# Tuning an antibody Fv against a TetR/AcrR family regulator

The starting design is an antibody Fv whose loops sit against a mostly helical surface of a TetR/AcrR family transcriptional regulator. No binder here has been made or tested; structures and outcomes alike are computed.

Target: MSALNEESRQIVASLAQRVGPDADTARIAQAIVSTLQAIDAALTPIIGQQGVAALYRRSLHLCASRHPRVAHLSDRVQASLDLKALDSVLVTESEADALLFGEVMLTTFYELLTTLIGPSLTARLLRDVWTPSLSDTSAQENSP

Starting design: VH: EVKLQESGPSLVKPSQTLSLTCSVTGDSLTLLIISWIRQFPGNRLEYMGFVLLSGVAIYNPSLKSRISITRDTSKNQYYLDLNSVTTEDTAVYYCANTGGSYWGQGTTVTVSS VL: DIELTQSPATLSVTPGNSVSISCRASQSVLFSSGKNFLFWYQQKSHESPRLLIKYATELQSGIPSRFSGSGSGTDFTLSINSVETEDLAVYFCQQGYDTVATFGGGTKLEIK

Backbone model:
């Protein structure tokens, strides 16, 4: 649809780095879940647990047209992310479909957050999420 | 849908703390982020800061030493405290959501002896 | 921070004619998705600001179609086609790109 922008390229590269070469679907699902866990840790101190869950639910909903097996999950998200449920759905997908889901879901989440708090704050809050090899100091995830 | 209303004193003496309340009513308040904006005589608008659902506040650096923005989730109320006011703080004070689609009616605050 | 410069400061127009108001940002407000975080407001005397245009070009629900926005990056324009007497107001641009938003200085539209 649209050409990858710089933020989308960053997200795709980060996910590829977490996945590694020759990954099966289980490894891809784990990389997506790990990224969402890092996002949750970084954002909960800032927008609250319900705020993160609302953005997650909306992101799942927007992804549902391409990934029908995740559509049901958006209806059940309430106050927290149920990442075990997401993992269970993703491990049944092909490698290509799981990876596409991760790229679209994370990009969608980033864009929704950006409309809420603006590009500068979004980039600052999620900076360490996208560079896991450089994020040995990811203890700053909850720092404003 | 969403309604915002400011309340507080209209007259504050120099060196005192200005304290205002924004009361929020309506549906779908889950991702509502409330900002405080003031308008000086002569129409200039200044964004003062906002408070997130967690209670974390982000402030305009020009005000950071004097400003506090807080909230009470049980009352859907948001509070502005501005310390050590001077006549330069005379303004109309608004609360609004960060997207700008909802604004309160504004409350005029005069800082005078 | 991102400074916004509006021009002109005052504009007089006869009803039925069209006007344009300029807003220039000191830094780009274009986000990599293609959205410009630039917003236009109308403020009538003794009223709060009213959102007209979001993301530089998107007309807010309930706003007459004679209002439109254009531009990208650092240069933006609010256009009012066939100005009406009720359009007497001050118009502001605002950026939402930076952590703390800033407003332009305003453009006062007077009706002849």
């Amino acid at each position: 649809m649209s050409a990858l922008n710089e933020e989308s390229r960053q997200i795709v590269a980060s996910l590829a780095q977490r996945v590694g070469p020759d990954a099966d679907t289980a490894r891809i699902a784990q990389a997506i879940v790990s990224t969402l866990q890092a996002i949750d840790a970084a954002l909960t101190p800032i927008i609250g647990q319900q705020g993160v869950a609302a953005l997650y639910r909306r992101s799942l909903h927007l992804c549902a047209s391409r990934h029908p097996r995740v559509a049901h999950l958006s209806d059940r998200v309430q106050a927290s992310l149920d990442l075990k449920a997401l993992d269970s759905v993703l491990v049944t997908e092909s490698e290509a479909d799981a990876l596409l889901f991760g790229e679209v879901m994370l990009t969608t989440f980033y864009e929704l957050l950006t409309t809420l708090i603006g590009p500068s704050l979004t980039a600052r809050l999620l900076r360490d999420v996208w560079t896991p090899s450089l994020s040995d100091t990811s203890a700053q995830e909850n720092s404003p | 849908e969403v309604k915002l209303q400011e309340s507080g004193p209209s007259l504050v003496k120099p060196s005192q703390t200005l304290s205002l309340t924004c009361s929020v009513t309506g549906d779908s308040l889950t991702l509502l982020i409330i900002s405080w904006i003031r308008q000086f005589p002569g129409n200039r608008l200044e964004y003062m800061g906002f408070v997130l659902l967690s209670g974390v506040a982000i402030y305009n650096p020009s005000l950071k030493s004097r400003i506090s923005i807080t909230r009470d989730t049980s009352k859907n109320q948001y509070y502005l405290d501005l310390n050590s006011v001077t006549t330069e703080d005379t303004a109309v004070y608004y609360c609004a959501n960060t997207g700008g689609s909802y604004w309160g009616q504004g409350t005029t605050v005069t800082v005078s002896s | 921070d991102i400074e916004l410069t509006q021009s002109p400061a005052t504009l007089s127009v006869t009803p039925g004619n069209s006007v344009s108001i300029s807003c220039r940002a000191s830094q780009s407000v274009l986000f990599s998705s293609g959205k410009n975080f630039l917003f236009w407001y109308q403020q009538k005397s003794h009223e709060s600001p009213r959102l007209l245009i979001k993301y530089a070009t998107e007309l807010q629900s309930g706003i007459p179609s004679r209002f439109s926005g254009s531009g990208s990056g650092t240069d933006f324009t609010l256009s009012i086609n066939s100005v009406e007497t009720e359009d007497l107001a001050v118009y502001f641009c605002q950026q939402g790109y930076d952590t703390v938003a800033t407003f332009g200085g305003g453009t006062k539209l007077e009706i002849k």

Binder residues are marked HC (heavy chain) or LC (light chain), and unmarked residues are the target's. Numbering is sequential along each chain.

HC Leu52 and HC Leu53, in CDR-H2, lie against Ile46 and Ile47, while HC Ser54 hydrogen-bonds to the nearby backbone. CDR-H1 covers Leu116. LC Phe31, LC Phe37 and LC Tyr97 surround Pro119, and CDR-L3 hydrogen-bonds to Ser120.

Each mutant is built from and compared with the template, the best design so far.

## LC p.Ser32Tyr

Problem: LC Ser32, in CDR-L1, grazes Asn5, Glu6 and Glu7. Is tyrosine here predicted to strengthen or weaken binding?

Solution: It is predicted to weaken it. The ring packs against all three, but LC Phe31 loses Glu7 and HC Leu31 loses Ala54, suggesting that the bulk unsettles existing contacts.

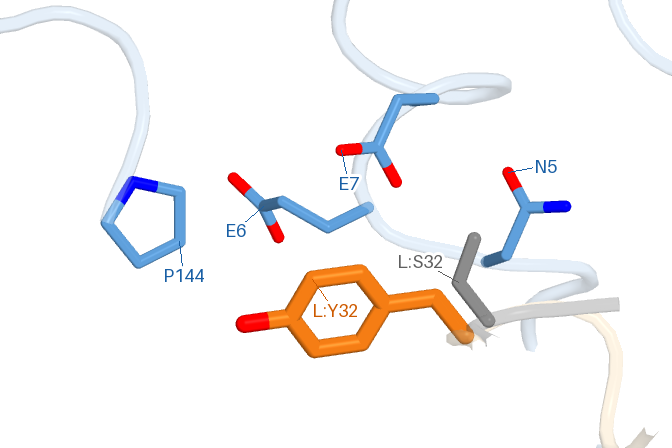
LC p.Ser32Tyr near Asn5, Glu6 and Glu7, with the old side chain gray, the new orange and target residues blue. The close-ups each come from a single predicted structure, whose polar contacts are dashed; the text follows the consensus of the predictions, so the two can differ.

## LC p.Tyr97Asp

Problem: LC Tyr97, in CDR-L3, rests on Pro119 and hydrogen-bonds through its backbone to Ser120. Does an aspartate mutant outperform the template in predicted binding?

Solution: No, it falls far short, with no reliable pose. A short, charged side chain probably cannot replace the ring against proline.

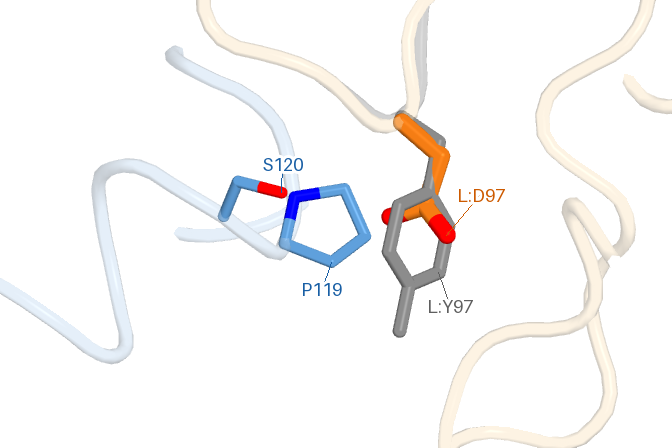
LC p.Tyr97Asp laid onto the earlier pose, beside Pro119 and Ser120.

## LC p.Ser33Thr and LC p.Tyr97Thr

Problem: LC Ser33 brushes Asn5 and Glu111, and LC Tyr97 meets Pro119 and Ser120. With both as threonine, is modelled binding tighter or looser?

Solution: Much looser in the model, with no dependable placement. The missing ring is again a suspect, though the mutations are not separated.

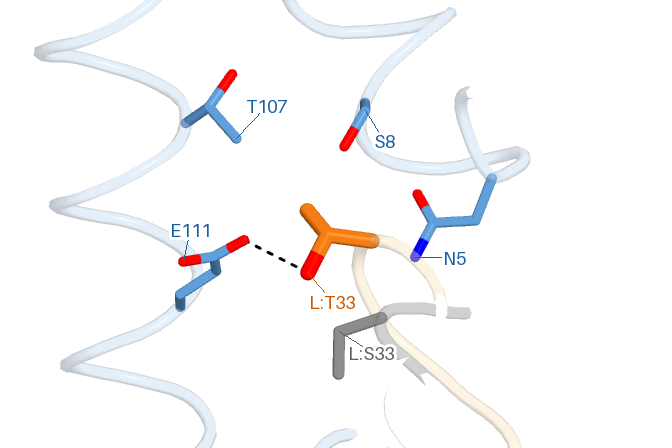
LC p.Ser33Thr near Asn5 and Glu111.

## HC p.Leu52Phe and LC p.Ser33Glu

Problem: HC Leu52 contacts Ile46, while LC Ser33 skims Asn5 and Glu111. Which tag fits this mutant's prediction: better, worse or tie?

Solution: Better, and both mutations enter the template. HC Phe52 spans Ile46, Ile47 and Ile117, LC Thr99 gains Leu121, and LC Glu33 only grazes Ala3. Fuller hydrophobic coverage may explain the gain, but this pairing isolates neither mutation.

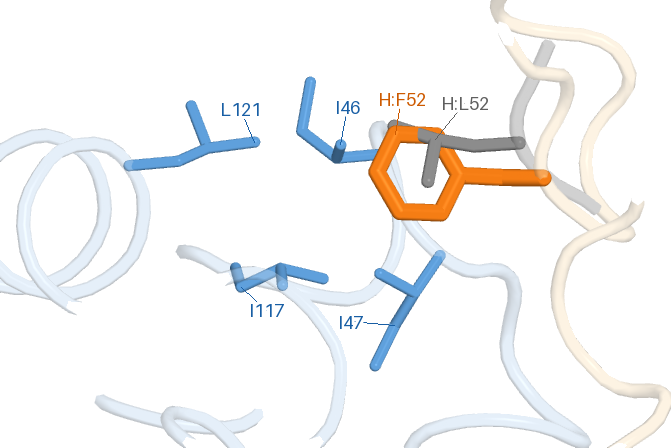
HC p.Leu52Phe among Ile46, Ile47, Ile117 and Leu121.

## LC p.Asp98Asn and LC p.Thr99Val

Problem: LC Asp98 hydrogen-bonds to Ser120, and LC Thr99 leans on Leu121. How does the asparagine and valine mutant fare against the template?

Solution: It is predicted to fare worse. Both interactions survive, so the contacts leave the decline unexplained.

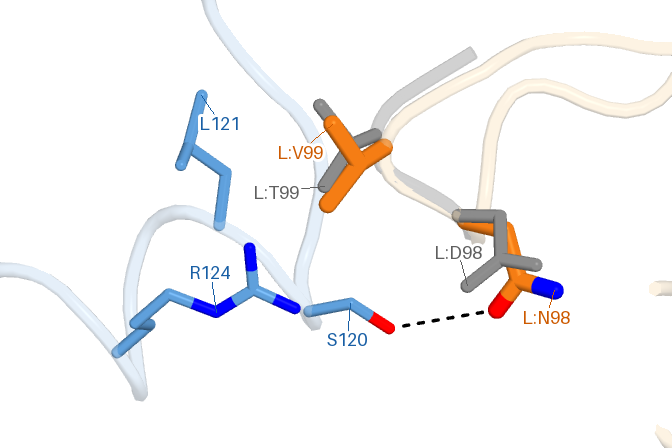
LC p.Asp98Asn and LC p.Thr99Val near Ser120, Leu121 and Arg124.

## LC p.Asp98Leu

Problem: Leucine replaces LC Asp98, the hydrogen-bond partner of Ser120. Is binding expected to strengthen or weaken?

Solution: It is expected to weaken sharply, and no trustworthy pose emerges. Leucine's side chain cannot hydrogen-bond, which plausibly makes it a poor neighbour for the serine.

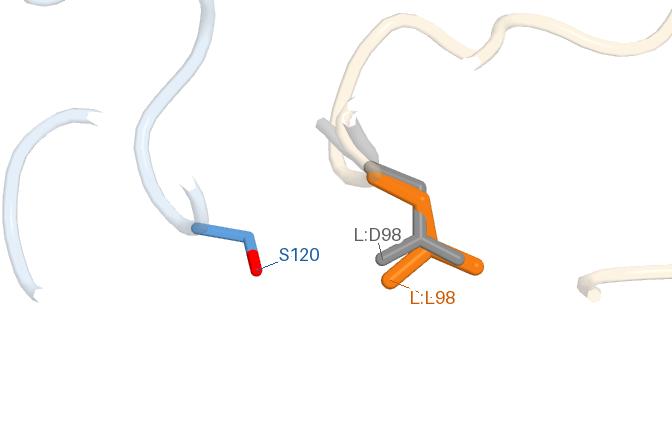
LC p.Asp98Leu beside Ser120.

## HC p.Ser54Ala and LC p.Phe37Leu

Problem: HC Ser54 hydrogen-bonds to the Ile46 backbone, and LC Phe37 covers Thr114, Thr115 and Pro119. Do alanine and leucine outperform them in predicted binding?

Solution: No, they underperform badly, leaving the pose uncertain. Losing the hydroxyl, the ring or both could be responsible.

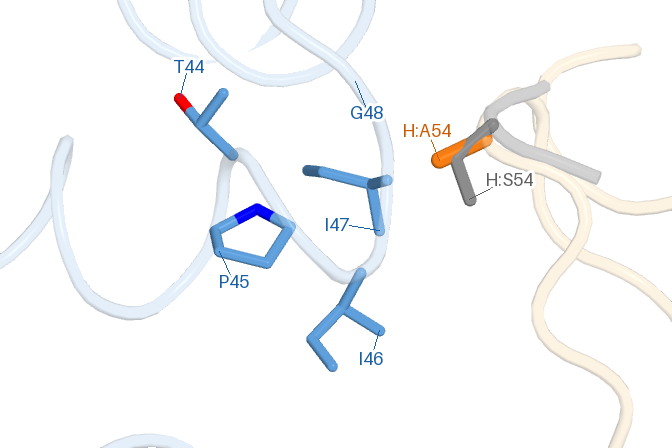
HC p.Ser54Ala near Pro45, Ile46 and Ile47.

## HC p.Ser54Tyr

Problem: Tyrosine replaces HC Ser54, which bonds to the Ile46 backbone. Is the mutant predicted to bind more tightly or more loosely?

Solution: Far more loosely, by prediction. The ring reaches Ile47 and Gly48, but the hydrogen bond disappears, probably because the hydroxyl now sits too far out.

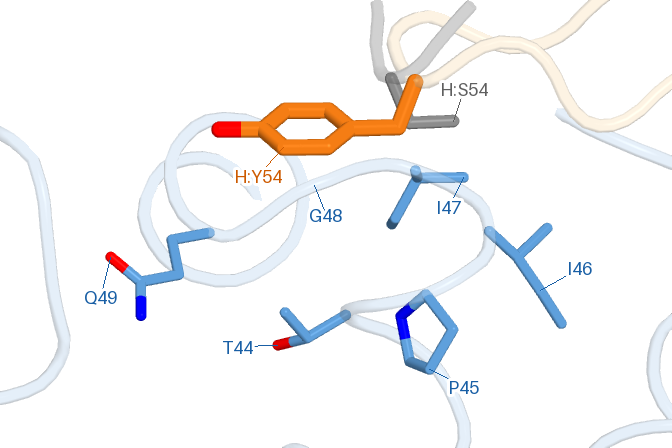
HC p.Ser54Tyr near Ile46, Ile47 and Gly48.

## HC p.Phe50Tyr and LC p.Thr99Leu

Problem: HC Phe50 now only brushes Leu121, which LC Thr99 packs against. With both enlarged, is the prediction better, worse or a tie?

Solution: Worse. Both new side chains pack against Leu121, and HC Ser54 gains a bond to the Pro45 backbone. These added contacts do not explain the result.

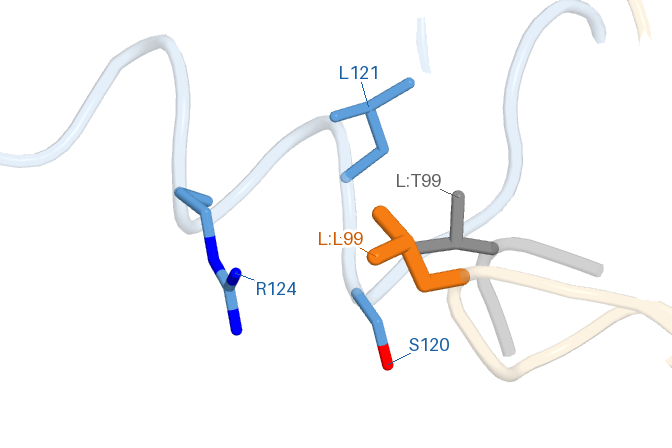
LC p.Thr99Leu near Ser120, Leu121 and Arg124.

## LC p.Phe31Gly and LC p.Gly96Ser

Problem: LC Phe31 nestles among Glu7, Tyr110, Thr114 and Pro119, while LC Gly96 skims Gly118 and Pro119. How does the glycine and serine mutant fare?

Solution: It is predicted to fare far worse. LC Gly31 keeps only a faint touch on Pro119, LC Ser96 adds little, and LC Tyr97 loses one bond to Ser120. The gap left by the ring is the likeliest cause.

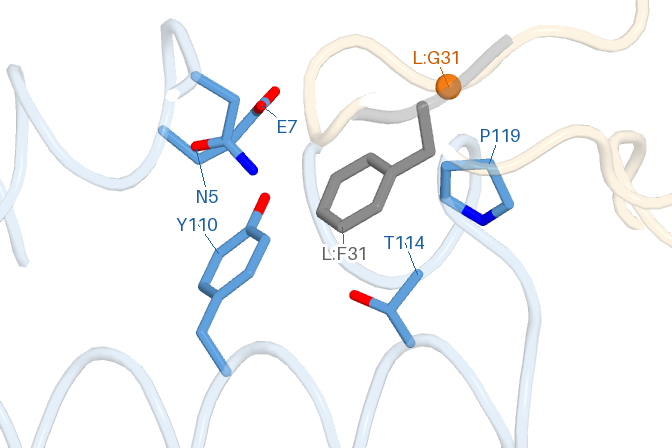
LC p.Phe31Gly among Glu7, Tyr110, Thr114 and Pro119.

## HC p.Ile33Val and LC p.Phe31Tyr

Problem: HC Ile33, in CDR-H1, rests on Leu116, and LC Phe31 contacts Glu7, Tyr110, Thr114 and Pro119. Are valine and tyrosine predicted to strengthen or weaken binding?

Solution: They are predicted to strengthen it, and both join the template. LC Tyr31 hydrogen-bonds to Glu111, HC Val33 merely grazes Ile117, and HC Leu29 gains Leu55 and Arg58. The new hydroxyl may help, as may a resettled CDR-H1.

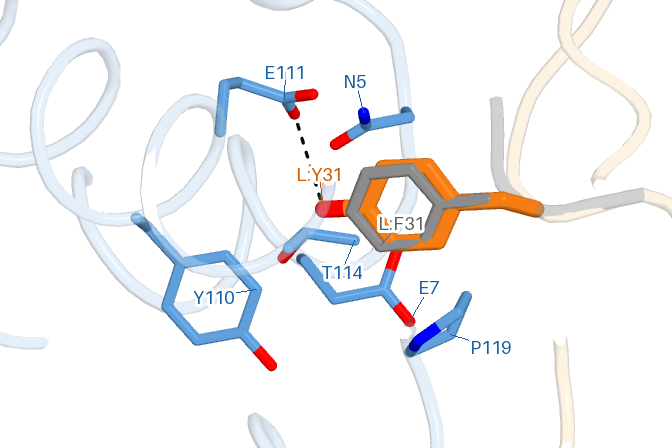
LC p.Phe31Tyr among Glu7, Glu111, Thr114 and Pro119.

## HC p.Phe52Ala and HC p.Leu53Asp

Problem: HC Phe52 now covers Ile46, Ile47 and Leu121, while HC Leu53 brushes Ile47 and Gly51. Does the alanine and aspartate mutant outperform the template?

Solution: No, it is predicted to underperform greatly and has no convincing pose. Removing a ring and placing a charge beside hydrophobic residues could each be costly.

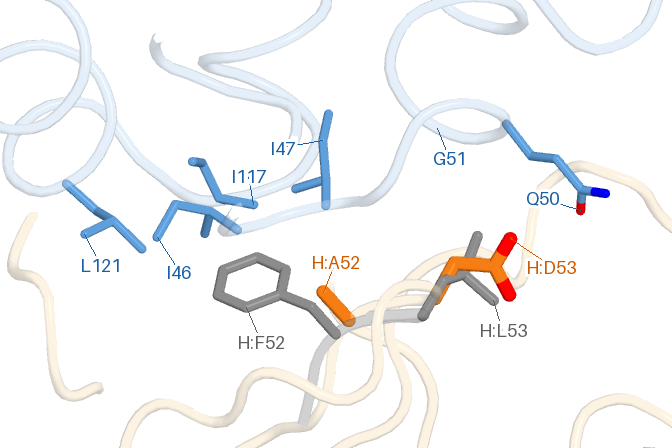
HC p.Phe52Ala and HC p.Leu53Asp near Ile46, Ile47, Gly51 and Leu121.

## LC p.Tyr31Gly

Problem: LC Tyr31 contacts Glu7, Thr114 and Pro119 and bonds to Glu111. With glycine instead, is computed binding tighter or looser?

Solution: Computed binding is much looser. Glycine holds no stable contact, LC Phe37 loses Thr115, and LC Tyr97 loses one bond to Ser120. The ring appears to support its neighbours' contacts as well as its own.

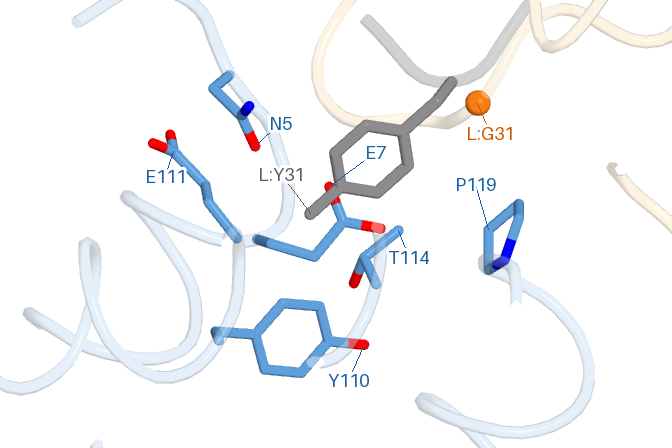
LC p.Tyr31Gly among Glu7, Glu111, Thr114 and Pro119.

## LC p.Tyr55Trp and LC p.Tyr97Glu

Problem: LC Tyr55, in CDR-L2, lies against Thr115, and LC Tyr97 engages Pro119 and Ser120. With tryptophan and glutamate there, is the prediction better, worse or a tie?

Solution: Worse by a wide margin, with no reliable placement. This matches the earlier losses of LC Tyr97, although the tryptophan may contribute.

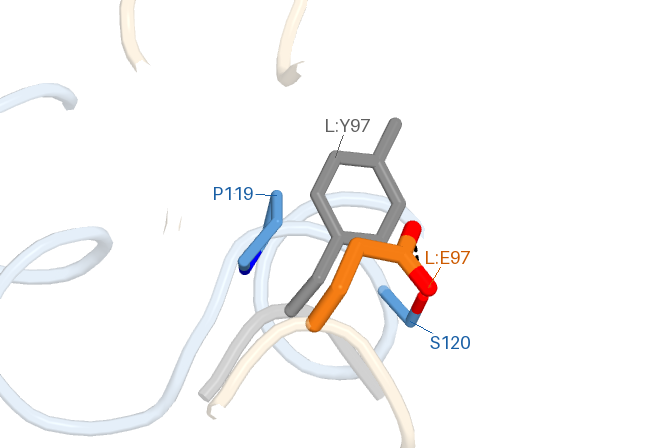
LC p.Tyr97Glu beside Pro119 and Ser120.

## HC p.Phe52Leu

Problem: HC Phe52, lying across Ile46, Ile47 and Leu121, reverts to leucine. How does this mutant fare against the template?

Solution: It is predicted to fare worse. Leucine keeps both isoleucines but misses Leu121, and LC Asp98 loses its bond to Ser120. This lone reversion supports a benefit from phenylalanine itself, probably through its longer reach.

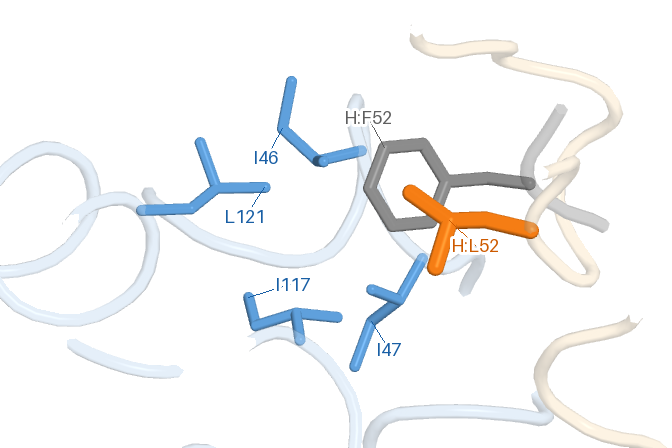
HC p.Phe52Leu among Ile46, Ile47, Ile117 and Leu121.

## LC p.Tyr97Leu and LC p.Thr99Leu

Problem: LC Tyr97 meets Pro119 and Ser120, and LC Thr99 meets Leu121. Are two leucines predicted to strengthen or weaken binding?

Solution: They are predicted to weaken it severely, and the pose is unresolved. Hydrophobicity alone seems not to replace the tyrosine, though LC Leu99 may share the blame.

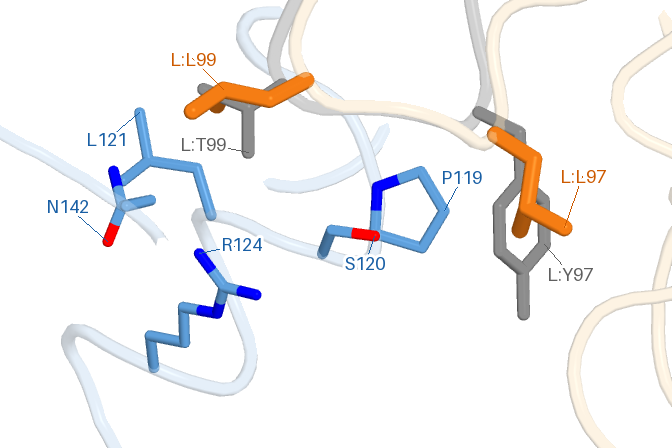
LC p.Tyr97Leu and LC p.Thr99Leu near Pro119, Ser120 and Leu121.

## HC p.Gly99Gln

Problem: HC Gly99, in CDR-H3, has no lasting target contact. Does a glutamine mutant outperform the template in predicted binding?

Solution: Yes, and the mutation is kept. HC Gln99 only grazes Thr115 and Leu116, but HC Thr98 trades packing against Leu116 for a hydrogen bond to its backbone. Replacing flexible glycine may help by reshaping the loop.

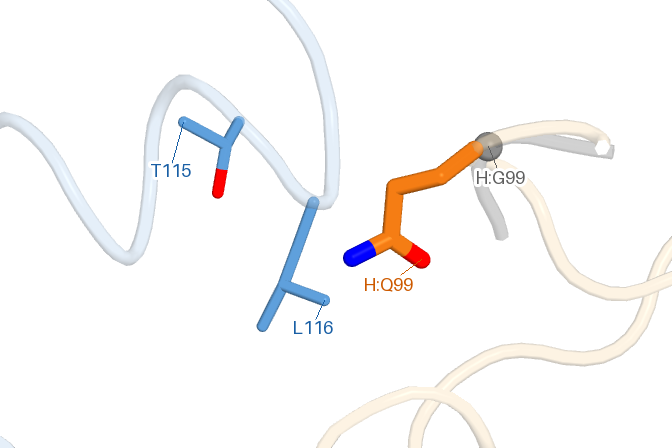
HC p.Gly99Gln beside Thr115 and Leu116.

## The resulting design and what the target wants

Best design overall: VH: EVKLQESGPSLVKPSQTLSLTCSVTGDSLTLLVISWIRQFPGNRLEYMGFVFLSGVAIYNPSLKSRISITRDTSKNQYYLDLNSVTTEDTAVYYCANTQGSYWGQGTTVTVSS VL: DIELTQSPATLSVTPGNSVSISCRASQSVLYSEGKNFLFWYQQKSHESPRLLIKYATELQSGIPSRFSGSGSGTDFTLSINSVETEDLAVYFCQQGYDTVATFGGGTKLEIK

It carries HC p.Ile33Val, HC p.Leu52Phe, HC p.Gly99Gln, LC p.Phe31Tyr and LC p.Ser33Glu. It is predicted to bind far better than the start, with moderate confidence in the modelled interface.

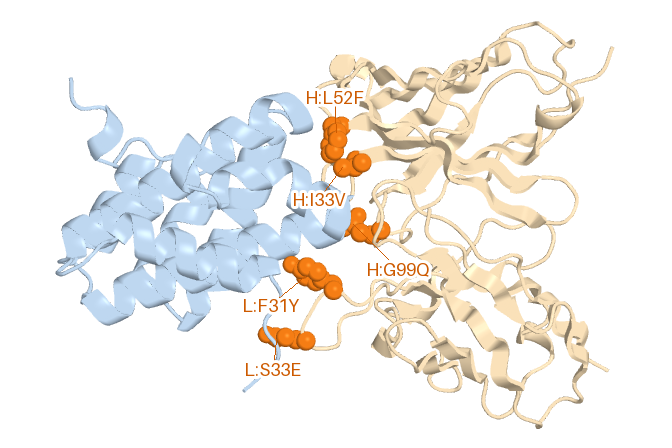
The final complex, with the target pale blue, the binder pale orange and mutated side chains as orange spheres.

The predictions favor aromatic rings around Pro119, supplied by LC Tyr31, LC Phe37 and LC Tyr97; flat rings generally pack well against proline. Single mutations support LC Tyr31 and LC Tyr97, whereas LC Phe37 changes only in a pair. The bond from LC Tyr31 to Glu111 is absent from the final model, so the case for its ring is firmer than for its hydroxyl.

On the heavy chain, they favor phenylalanine at HC 52 over the Ile46, Ile47 and Ile117 patch, a small hydrogen-bond donor at HC 54, and glutamine over glycine at HC 99. Near Ser120 and Leu121, they favor keeping LC Asp98 and LC Thr99, although the aspartate's hydrogen bond is also missing from the final model.

They disfavor stripping away the interface rings, putting leucine at LC 98, and swapping the small serines at HC 54 or LC 32 for bulky tyrosine, even where that adds packing.